A binder for this site on a YceD family protein from Elioraea must deal with hydrophobic helix surfaces, charged side chains and an exposed strand edge whose backbone needs hydrogen-bond partners. All structures and effects described here come from a structure prediction model, and real binding may differ.

Target sequence: MSVPKPELSRPIVVAALKPAGETRHVTATPAEAAALAQRLGLEAVRDFDAEVTLKPRAKGQVVLRGRLRATLGRLCVVTLEPLDEVIDERIAAVFVPAERAAPGVELSVAPEGEDDEPYEGPGFDLGEYLAQTLAVALDPWPRAPGASLPPVVDG

Starting 90-residue minibinder: DEVVIRITSFNLIDFVFVLRRFLRKLGIDERAIKKILKPLVRAYTYFYYSGEEGEYEVRVNYGGRRFIIRQYFYRDNDDFEVYVSIEPID

Structure prediction before any mutation:
Amino acid sequence: MSVPKPELSRPIVVAALKPAGETRHVTATPAEAAALAQRLGLEAVRDFDAEVTLKPRAKGQVVLRGRLRATLGRLCVVTLEPLDEVIDERIAAVFVPAERAAPGVELSVAPEGEDDEPYEGPGFDLGEYLAQTLAVALDPWPRAPGASLPPVVDG
Amino acid sequence: DEVVIRITSFNLIDFVFVLRRFLRKLGIDERAIKKILKPLVRAYTYFYYSGEEGEYEVRVNYGGRRFIIRQYFYRDNDDFEVYVSIEPID
């Protein structure tokens, strides 16, 4: 299942990957960063930077390992003032060719395991994978450092 | 027990935030929640941008706890609606 037109698009054709593996460095242009911010409901996306290795293995699988960094403009849940959330995540996945059997997937979730990422067709979009990985990494309750209720005035 | 969630948001963060809250209430740890959210986000993104309606299902085994998360994607005029049900599997 693929996004028809990703805002941040870095297509990977699996058959074209070198057997020893490849390193990809993904940064967002200003236009791509703005589009991601709109898509994700963020005030801004800045300093989007990912470095990953892609290593093909048997049965069309591709092992991804790397790091995703970004600075996200958000609103503090306490003060409603702008704040930055810094994302710095190690990422790992195994891209696995999917056959059309039923609309769905089965997961066995272990704290330490790598995620399987199904893909259809000749490859996957690394940029879209990174965008979706960013989305699930967000803090649901962003707060400015030191944000708190004002002190009680003299009683 | 089956839980049904209706989401009428145009951004991915609201979808993620609502689902994260419910998964946390089920006692699922944050690292596992991220793993469960990935296929749900992938399906949400496809249906949101394609304009198609449809269904998507994630069957989860979390430390012997088994449950199904189903997504139902609808279009009502220009609105994109997502219903999510979460139910245990015996």

At the start, binder helix 1 lies against target Leu40, Ala135 and Pro140, helix 2 contacts target Arg39, Glu117 and Val136, and strand 2 pairs with the target backbone from Pro103 to Val109. Each variant is built from and compared with the incumbent, the best design so far. Edits always refer to the binder.

R42P/F47S ranks far worse than the starting design. Binder Arg42 originally forms a salt bridge with target Glu117 and rests on Pro118, while binder Phe47 only grazes the target. The variant cannot be placed reliably. Proline probably disrupts helix 2 as well as removing the charge, although F47S may contribute.

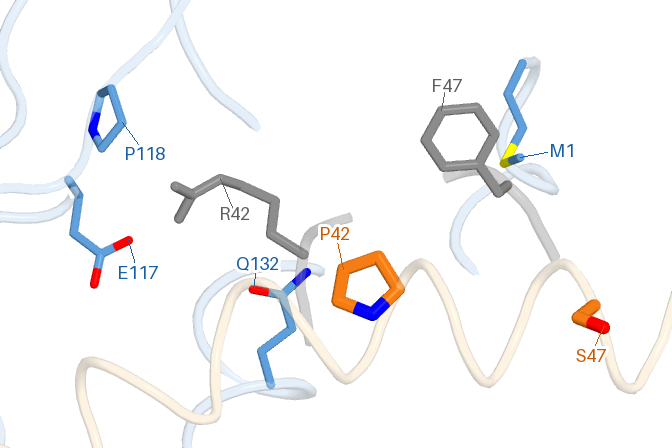
R42P/F47S is shown with old side chains in gray, new ones in orange, and target Met1, Glu117, Pro118 and Gln132 in blue. The close-ups each come from a single predicted structure, whose polar contacts are dashed; the text counts only contacts that most of the models share.

K35F/T45Y/Y46I is predicted to be strongly deleterious. Binder Phe35 stays against target Val109 and Asp115 but cannot donate the lysine's hydrogen bonds to the backbone of Ala110 and Gly113. Binder Tyr45 touches target Arg39 without the threonine's hydrogen bond, and Y46I removes a contact with target Met1. The lost polar bonds may explain the drop.

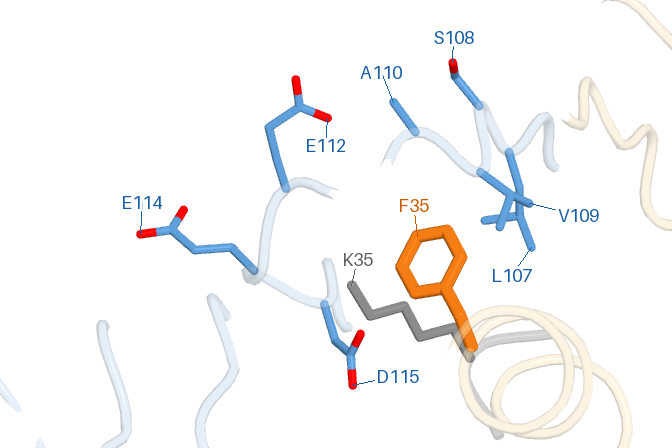
K35F is shown with target residues including Leu107, Val109, Ala110 and Asp115.

I13G/R31Y/Y56F ranks better and becomes the incumbent. Binder position 13 gives up its packing against target Leu40 and Leu138, but the backbones of binder Gly13 and Leu12 now both hydrogen-bond to that of target Arg39, suggesting that glycine permits a closer approach. Binder Tyr31 adds a bond to the backbone of target Gly113, and binder Phe56 still covers target Gly104 and Val105. No edit can be credited alone.

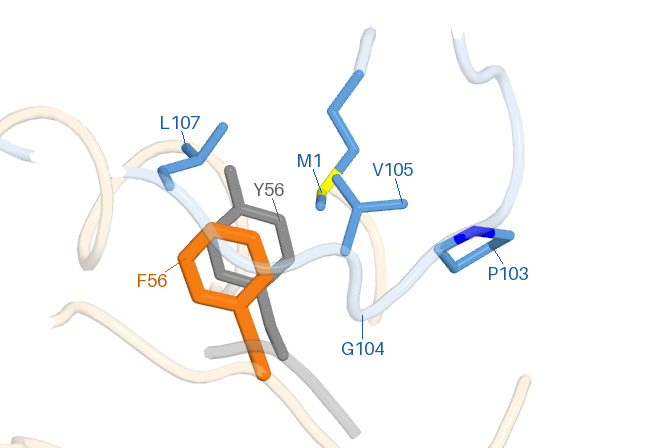
Y56F is shown with target Met1, Pro103, Gly104, Val105 and Leu107.

F17W/R24W/N61V is predicted to be neutral and is not kept. Binder Trp17 trades packing against target Pro140 for a hydrogen bond to its backbone, and position 24 remains peripheral. Binder Val61 pairs with target Leu107 and Val109 through its main chain, as asparagine does in the starting design, so these bonds apparently do not require valine.

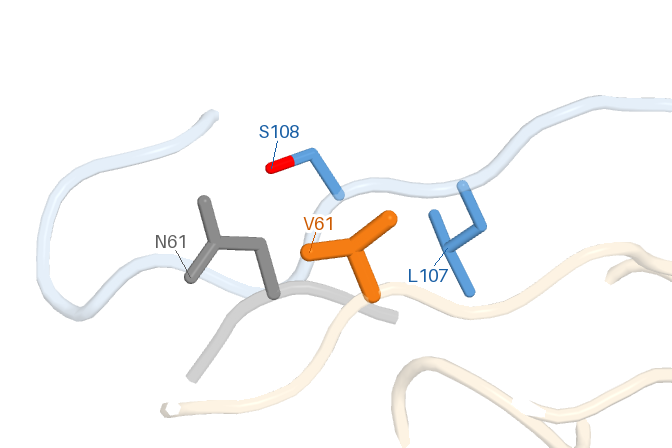
N61V is shown beside target Leu107 and Ser108.

With R20F/T45S, computed binding goes up, and both edits are carried forward. Binder Phe20 loses the arginine's hydrogen bond to the backbone of target Val136 but stays on Pro140, whose ring suits an aromatic partner. Binder Ser45 keeps the hydrogen bond to target Arg39, which binder Tyr49 now also bonds to and leans against. The smaller serine may make room for this arrangement.

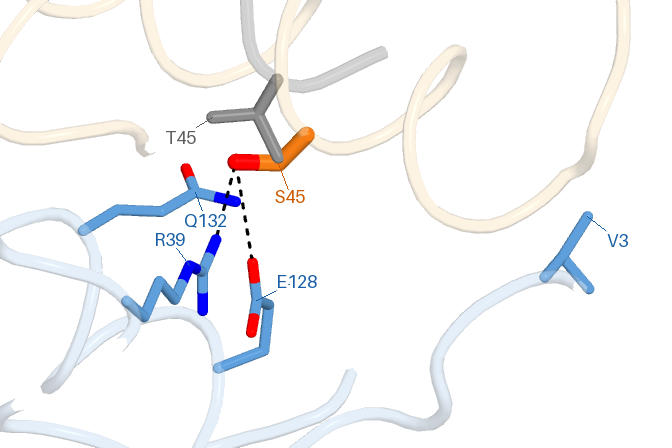
T45S is shown with target Val3, Arg39, Glu128 and Gln132.

R21K/K38R/N61R/R75I ranks about level with the incumbent, which stays. Binder Lys21 preserves the contact with target Trp141, and binder Arg38 keeps the bonds to target Glu117 and Thr133 while shifting from Val136 to Tyr129. Binder Arg61 adds a hydrogen bond to target Ser108, and position 75 has no lasting contact. The chemistry is largely conserved.

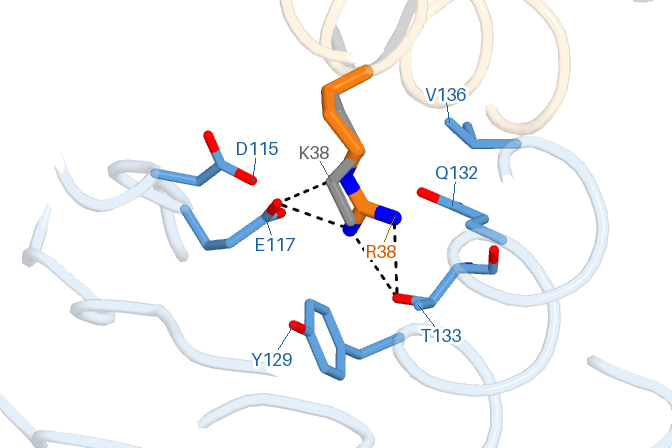
K38R is shown with target Asp115, Glu117, Tyr129, Gln132, Thr133 and Val136.

L12W/V16I/A32Q/E57A is predicted to destabilize the complex greatly. Binder Trp12 contacts target Gln132 in place of Ala135, which binder Ile16 now reaches. Binder Ala57 loses the main-chain bonds to target Pro103 and Val105, and position 32 stays marginal. An oversized ring at position 12 and a loosened strand are both plausible causes.

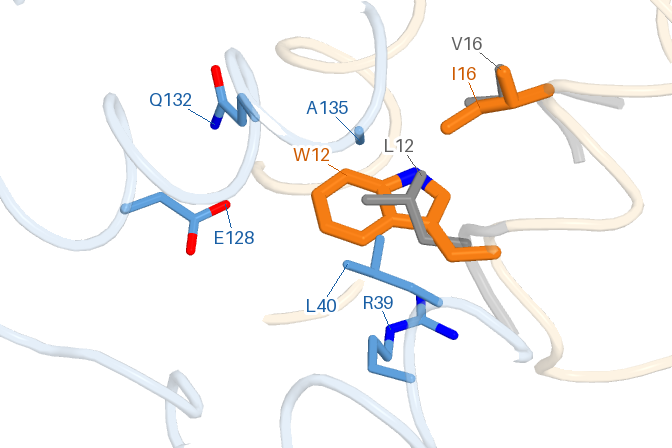
L12W/V16I is shown with target Arg39, Leu40, Glu128, Gln132 and Ala135.

F20V/F56L ranks worse. Binder Val20 still meets target Pro140, but binder Leu56 only skims the stretch from target Pro103 to Val105 that phenylalanine covers. A flat ring probably fits this glycine-containing surface better, though the smaller side chain at position 20 may also carry a cost.

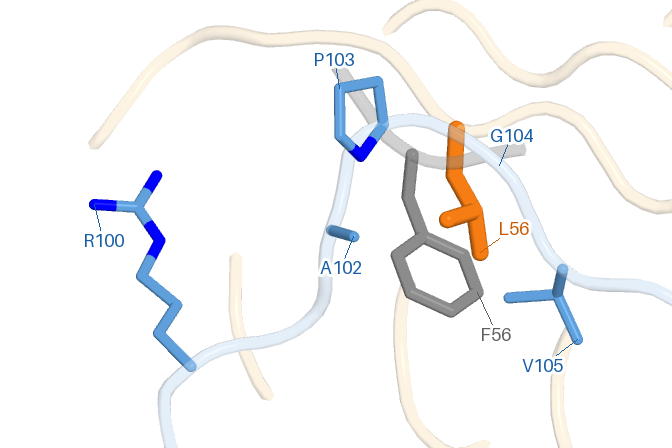
F56L is shown with target Arg100 and Ala102 through Val105.

For L12K/E57A, computed binding goes down sharply. Binder Lys12 loses the leucine's backbone bond to target Arg39 and its packing against Leu40 and Ala135. Binder Ala57 keeps its strand pairing this time, so the likelier cause is a charge placed at a hydrophobic patch beside an arginine.

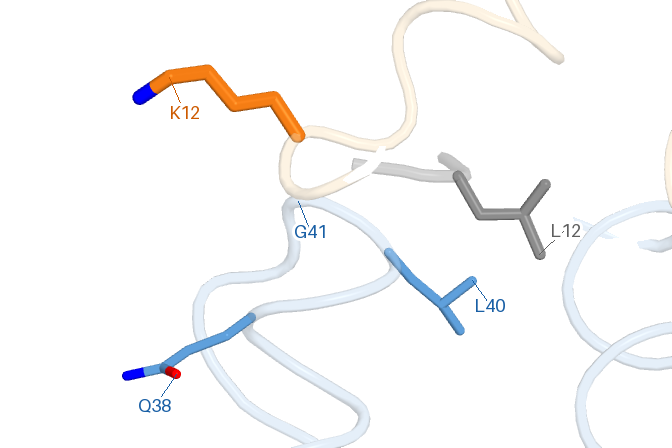
L12K is shown with target Gln38, Leu40 and Gly41, with the old binder laid onto the new pose.

A32Y/Y48L/E55L/E57D is predicted to be deleterious. Binder Tyr32 gains a contact with target Pro111, and positions 48 and 55 keep their neighbors. However, binder Asp57 loses the backbone bonds to target Pro103 and Val105, and binder Phe56 and Val58 lose packing nearby. This end of the strand pairing appears to fray.

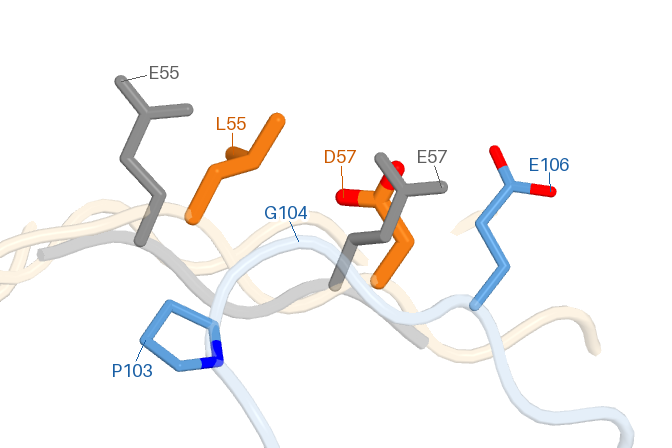
E55L/E57D is shown with target Pro103, Gly104 and Glu106.

L12P/R24K/K35R/S45D is much less likely to bind, by the model. Binder Pro12, which has no amide hydrogen, loses the backbone bond to target Arg39 along with the contacts to Leu40 and Ala135. R24K removes a salt bridge to target Asp154. New bonds from binder Arg35 to target Ala110 and from binder Asp45 to target Arg39 and Gln132 apparently fail to compensate.

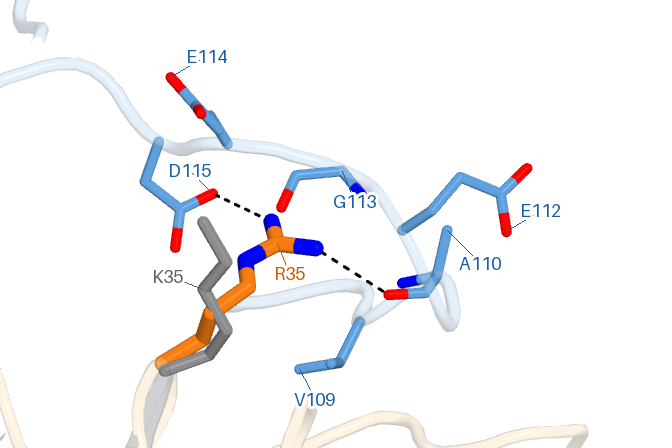
K35R is shown with target Val109, Ala110 and Glu112 through Asp115.

G27L/L37V/R42K ranks worse than the incumbent. Binder Lys42 retains the salt bridge to target Glu117, but G27L removes a backbone bond to target Gly155, and the shorter binder Val37 scarcely reaches target Val136. Those losses seem the more likely explanation.

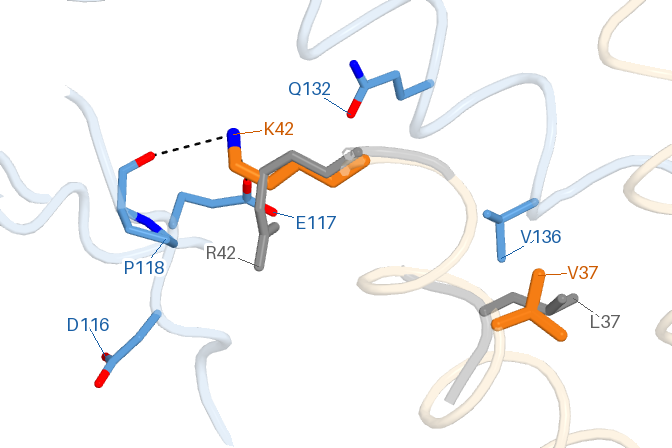
L37V/R42K is shown with target Asp116, Glu117, Pro118, Gln132 and Val136.

L12Y/R24E/L26I is predicted to destabilize the complex. Binder Tyr12 keeps the leucine's contacts and adds a hydrogen bond to target Arg39, so the contacts there do not explain the decline. The charge reversal at binder position 24, which exchanges the salt bridge to target Asp154 for a hydrogen bond to Trp141, may contribute. L26I removes only a glancing contact.

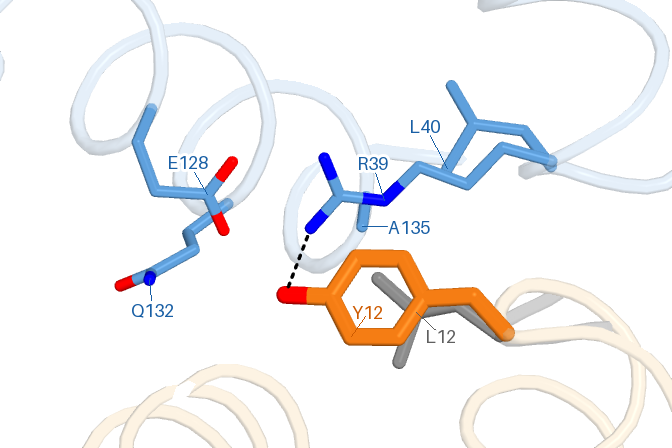
L12Y is shown with target Arg39, Leu40, Glu128, Gln132 and Ala135.

P39R/E57D leaves computed binding essentially unchanged and is not adopted. The new arginine reaches target Leu107 as well as Val105, while binder Tyr31 lets go of target Pro111. Binder Asp57 keeps its backbone bonds here, so aspartate does not necessarily break the pairing.

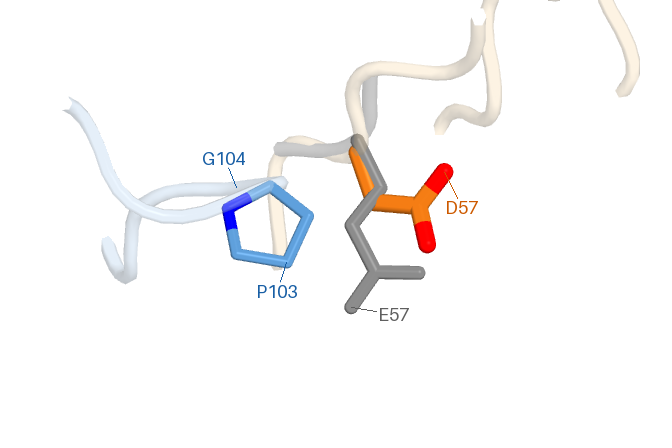
E57D is shown beside target Pro103 and Gly104.

N11H/Y48F is predicted to be neutral, and the incumbent stands. Binder position 11 shifts its contact from target Arg39 to Gly41. Binder Phe48 sits on target Pro4 as tyrosine does, suggesting that the hydroxyl is dispensable.

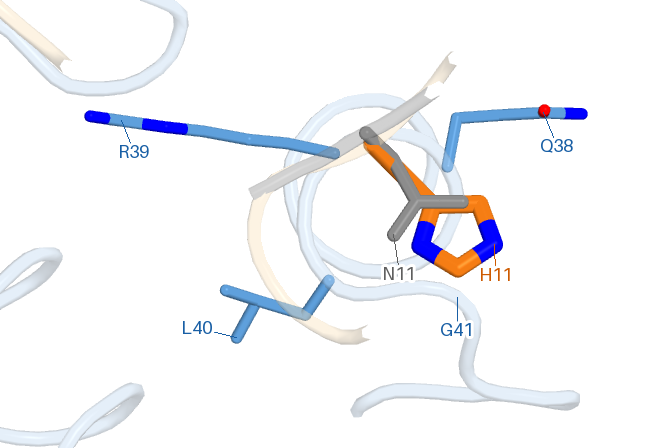
N11H is shown with target Gln38 through Gly41.

F17I/P39V/Y48R/E57I is predicted to be beneficial and becomes the incumbent. Binder Ile17 and Arg48 keep the contacts with target Pro140 and Pro4, respectively, while binder Phe20, Arg21 and Arg24 gain packing around target Pro140 and Trp141. Binder Ile57 retains its backbone bonds, and its branched side chain may favor the strand. Binder Val39 hardly meets the target, but removing proline may steady helix 2. These contributions cannot be separated.

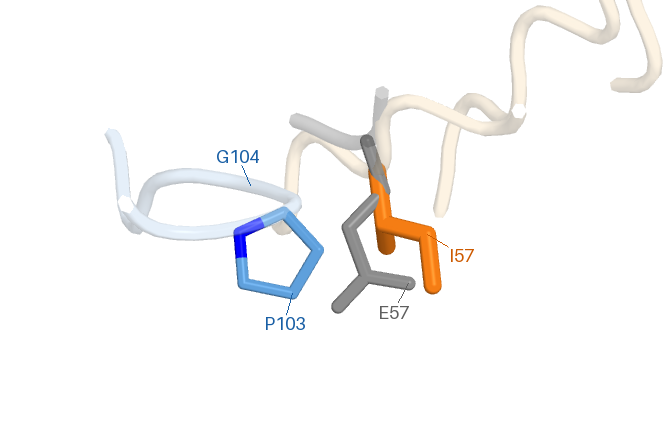
E57I is shown beside target Pro103 and Gly104.

N61R/D79E ranks about the same and is set aside. Binder Arg61 loses the contact with target Ser108 but preserves main-chain pairing with Leu107 and Val109, again suggesting that this side chain matters little. Binder position 79 makes no stable contact in either form.

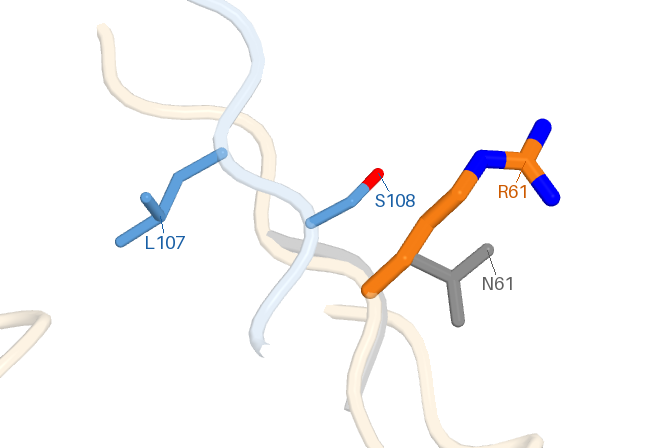
N61R is shown beside target Leu107 and Ser108.

R21K/L23F/S85E is about as likely to bind as the incumbent, by the model, and is not retained. Binder Lys21 still lies against target Pro140 and Trp141, though without the arginine's hydrogen bond to the backbone. Binder positions 23 and 85 do not engage the target.

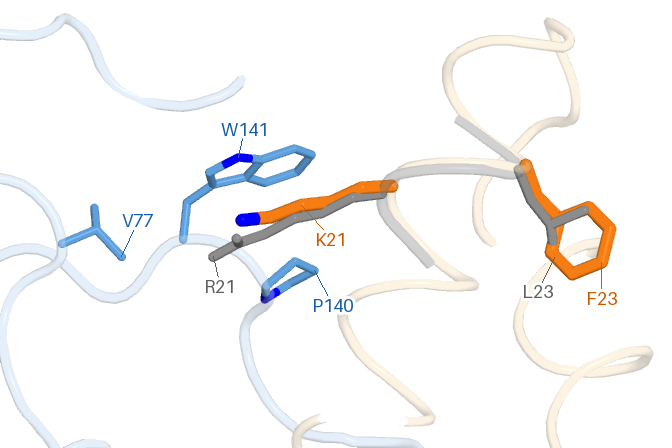
R21K/L23F is shown with target Val77, Pro140 and Trp141.

The best design overall carries I13G/F17I/R20F/R31Y/P39V/T45S/Y48R/Y56F/E57I. It ranks far better than the start, and its interface is predicted with confidence.

Final sequence: DEVVIRITSFNLGDFVIVLFRFLRKLGIDEYAIKKILKVLVRAYSYFRYSGEEGEFIVRVNYGGRRFIIRQYFYRDNDDFEVYVSIEPID

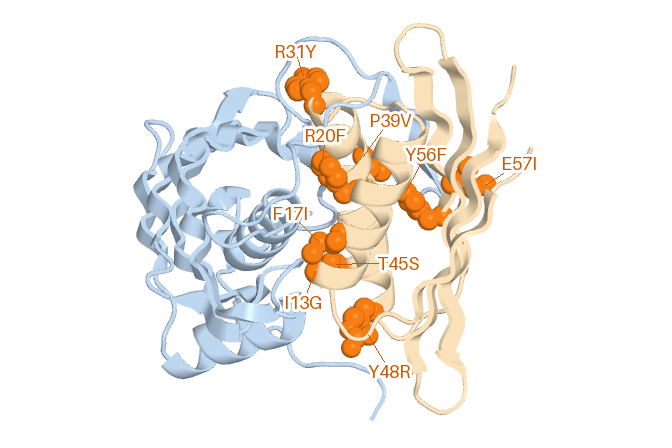
The whole final complex is shown with the target in pale blue, the binder in pale orange, and side chains that differ from the start as orange spheres.

Against this target, the predictions favor a binder that combines backbone hydrogen bonds with closely fitted nonpolar side chains. At target Arg39, Leu40 and Ala135, they favor binder Leu12 followed by glycine, with binder Ser45 and Tyr49 offering hydroxyls to the arginine. Target Pro140 and Trp141 are covered by binder Ile17 and Phe20, flanked by the long side chains of Arg21 and Arg24.

Along helix 2, the favored binder places aliphatic Leu37 and Val41 on target Val136, and Tyr31 on the loop around target Pro111. Positive charges at binder positions 35, 38 and 42 face target Asp115 and Glu117. Binder positions 57, 59 and 61 pair with the target strand through their backbones, next to an aromatic ring at 56. Positions 57 and 61 accept several side chains as long as that pairing holds.

The predictions argue against replacing binder Leu12 with a charged residue, an aromatic or proline, against proline at 42 or aromatics at 35 and 45, and against smaller side chains at 20, 37, 56 or, in the case of alanine, 57. Because every variant combines edits, each of these preferences remains an inference.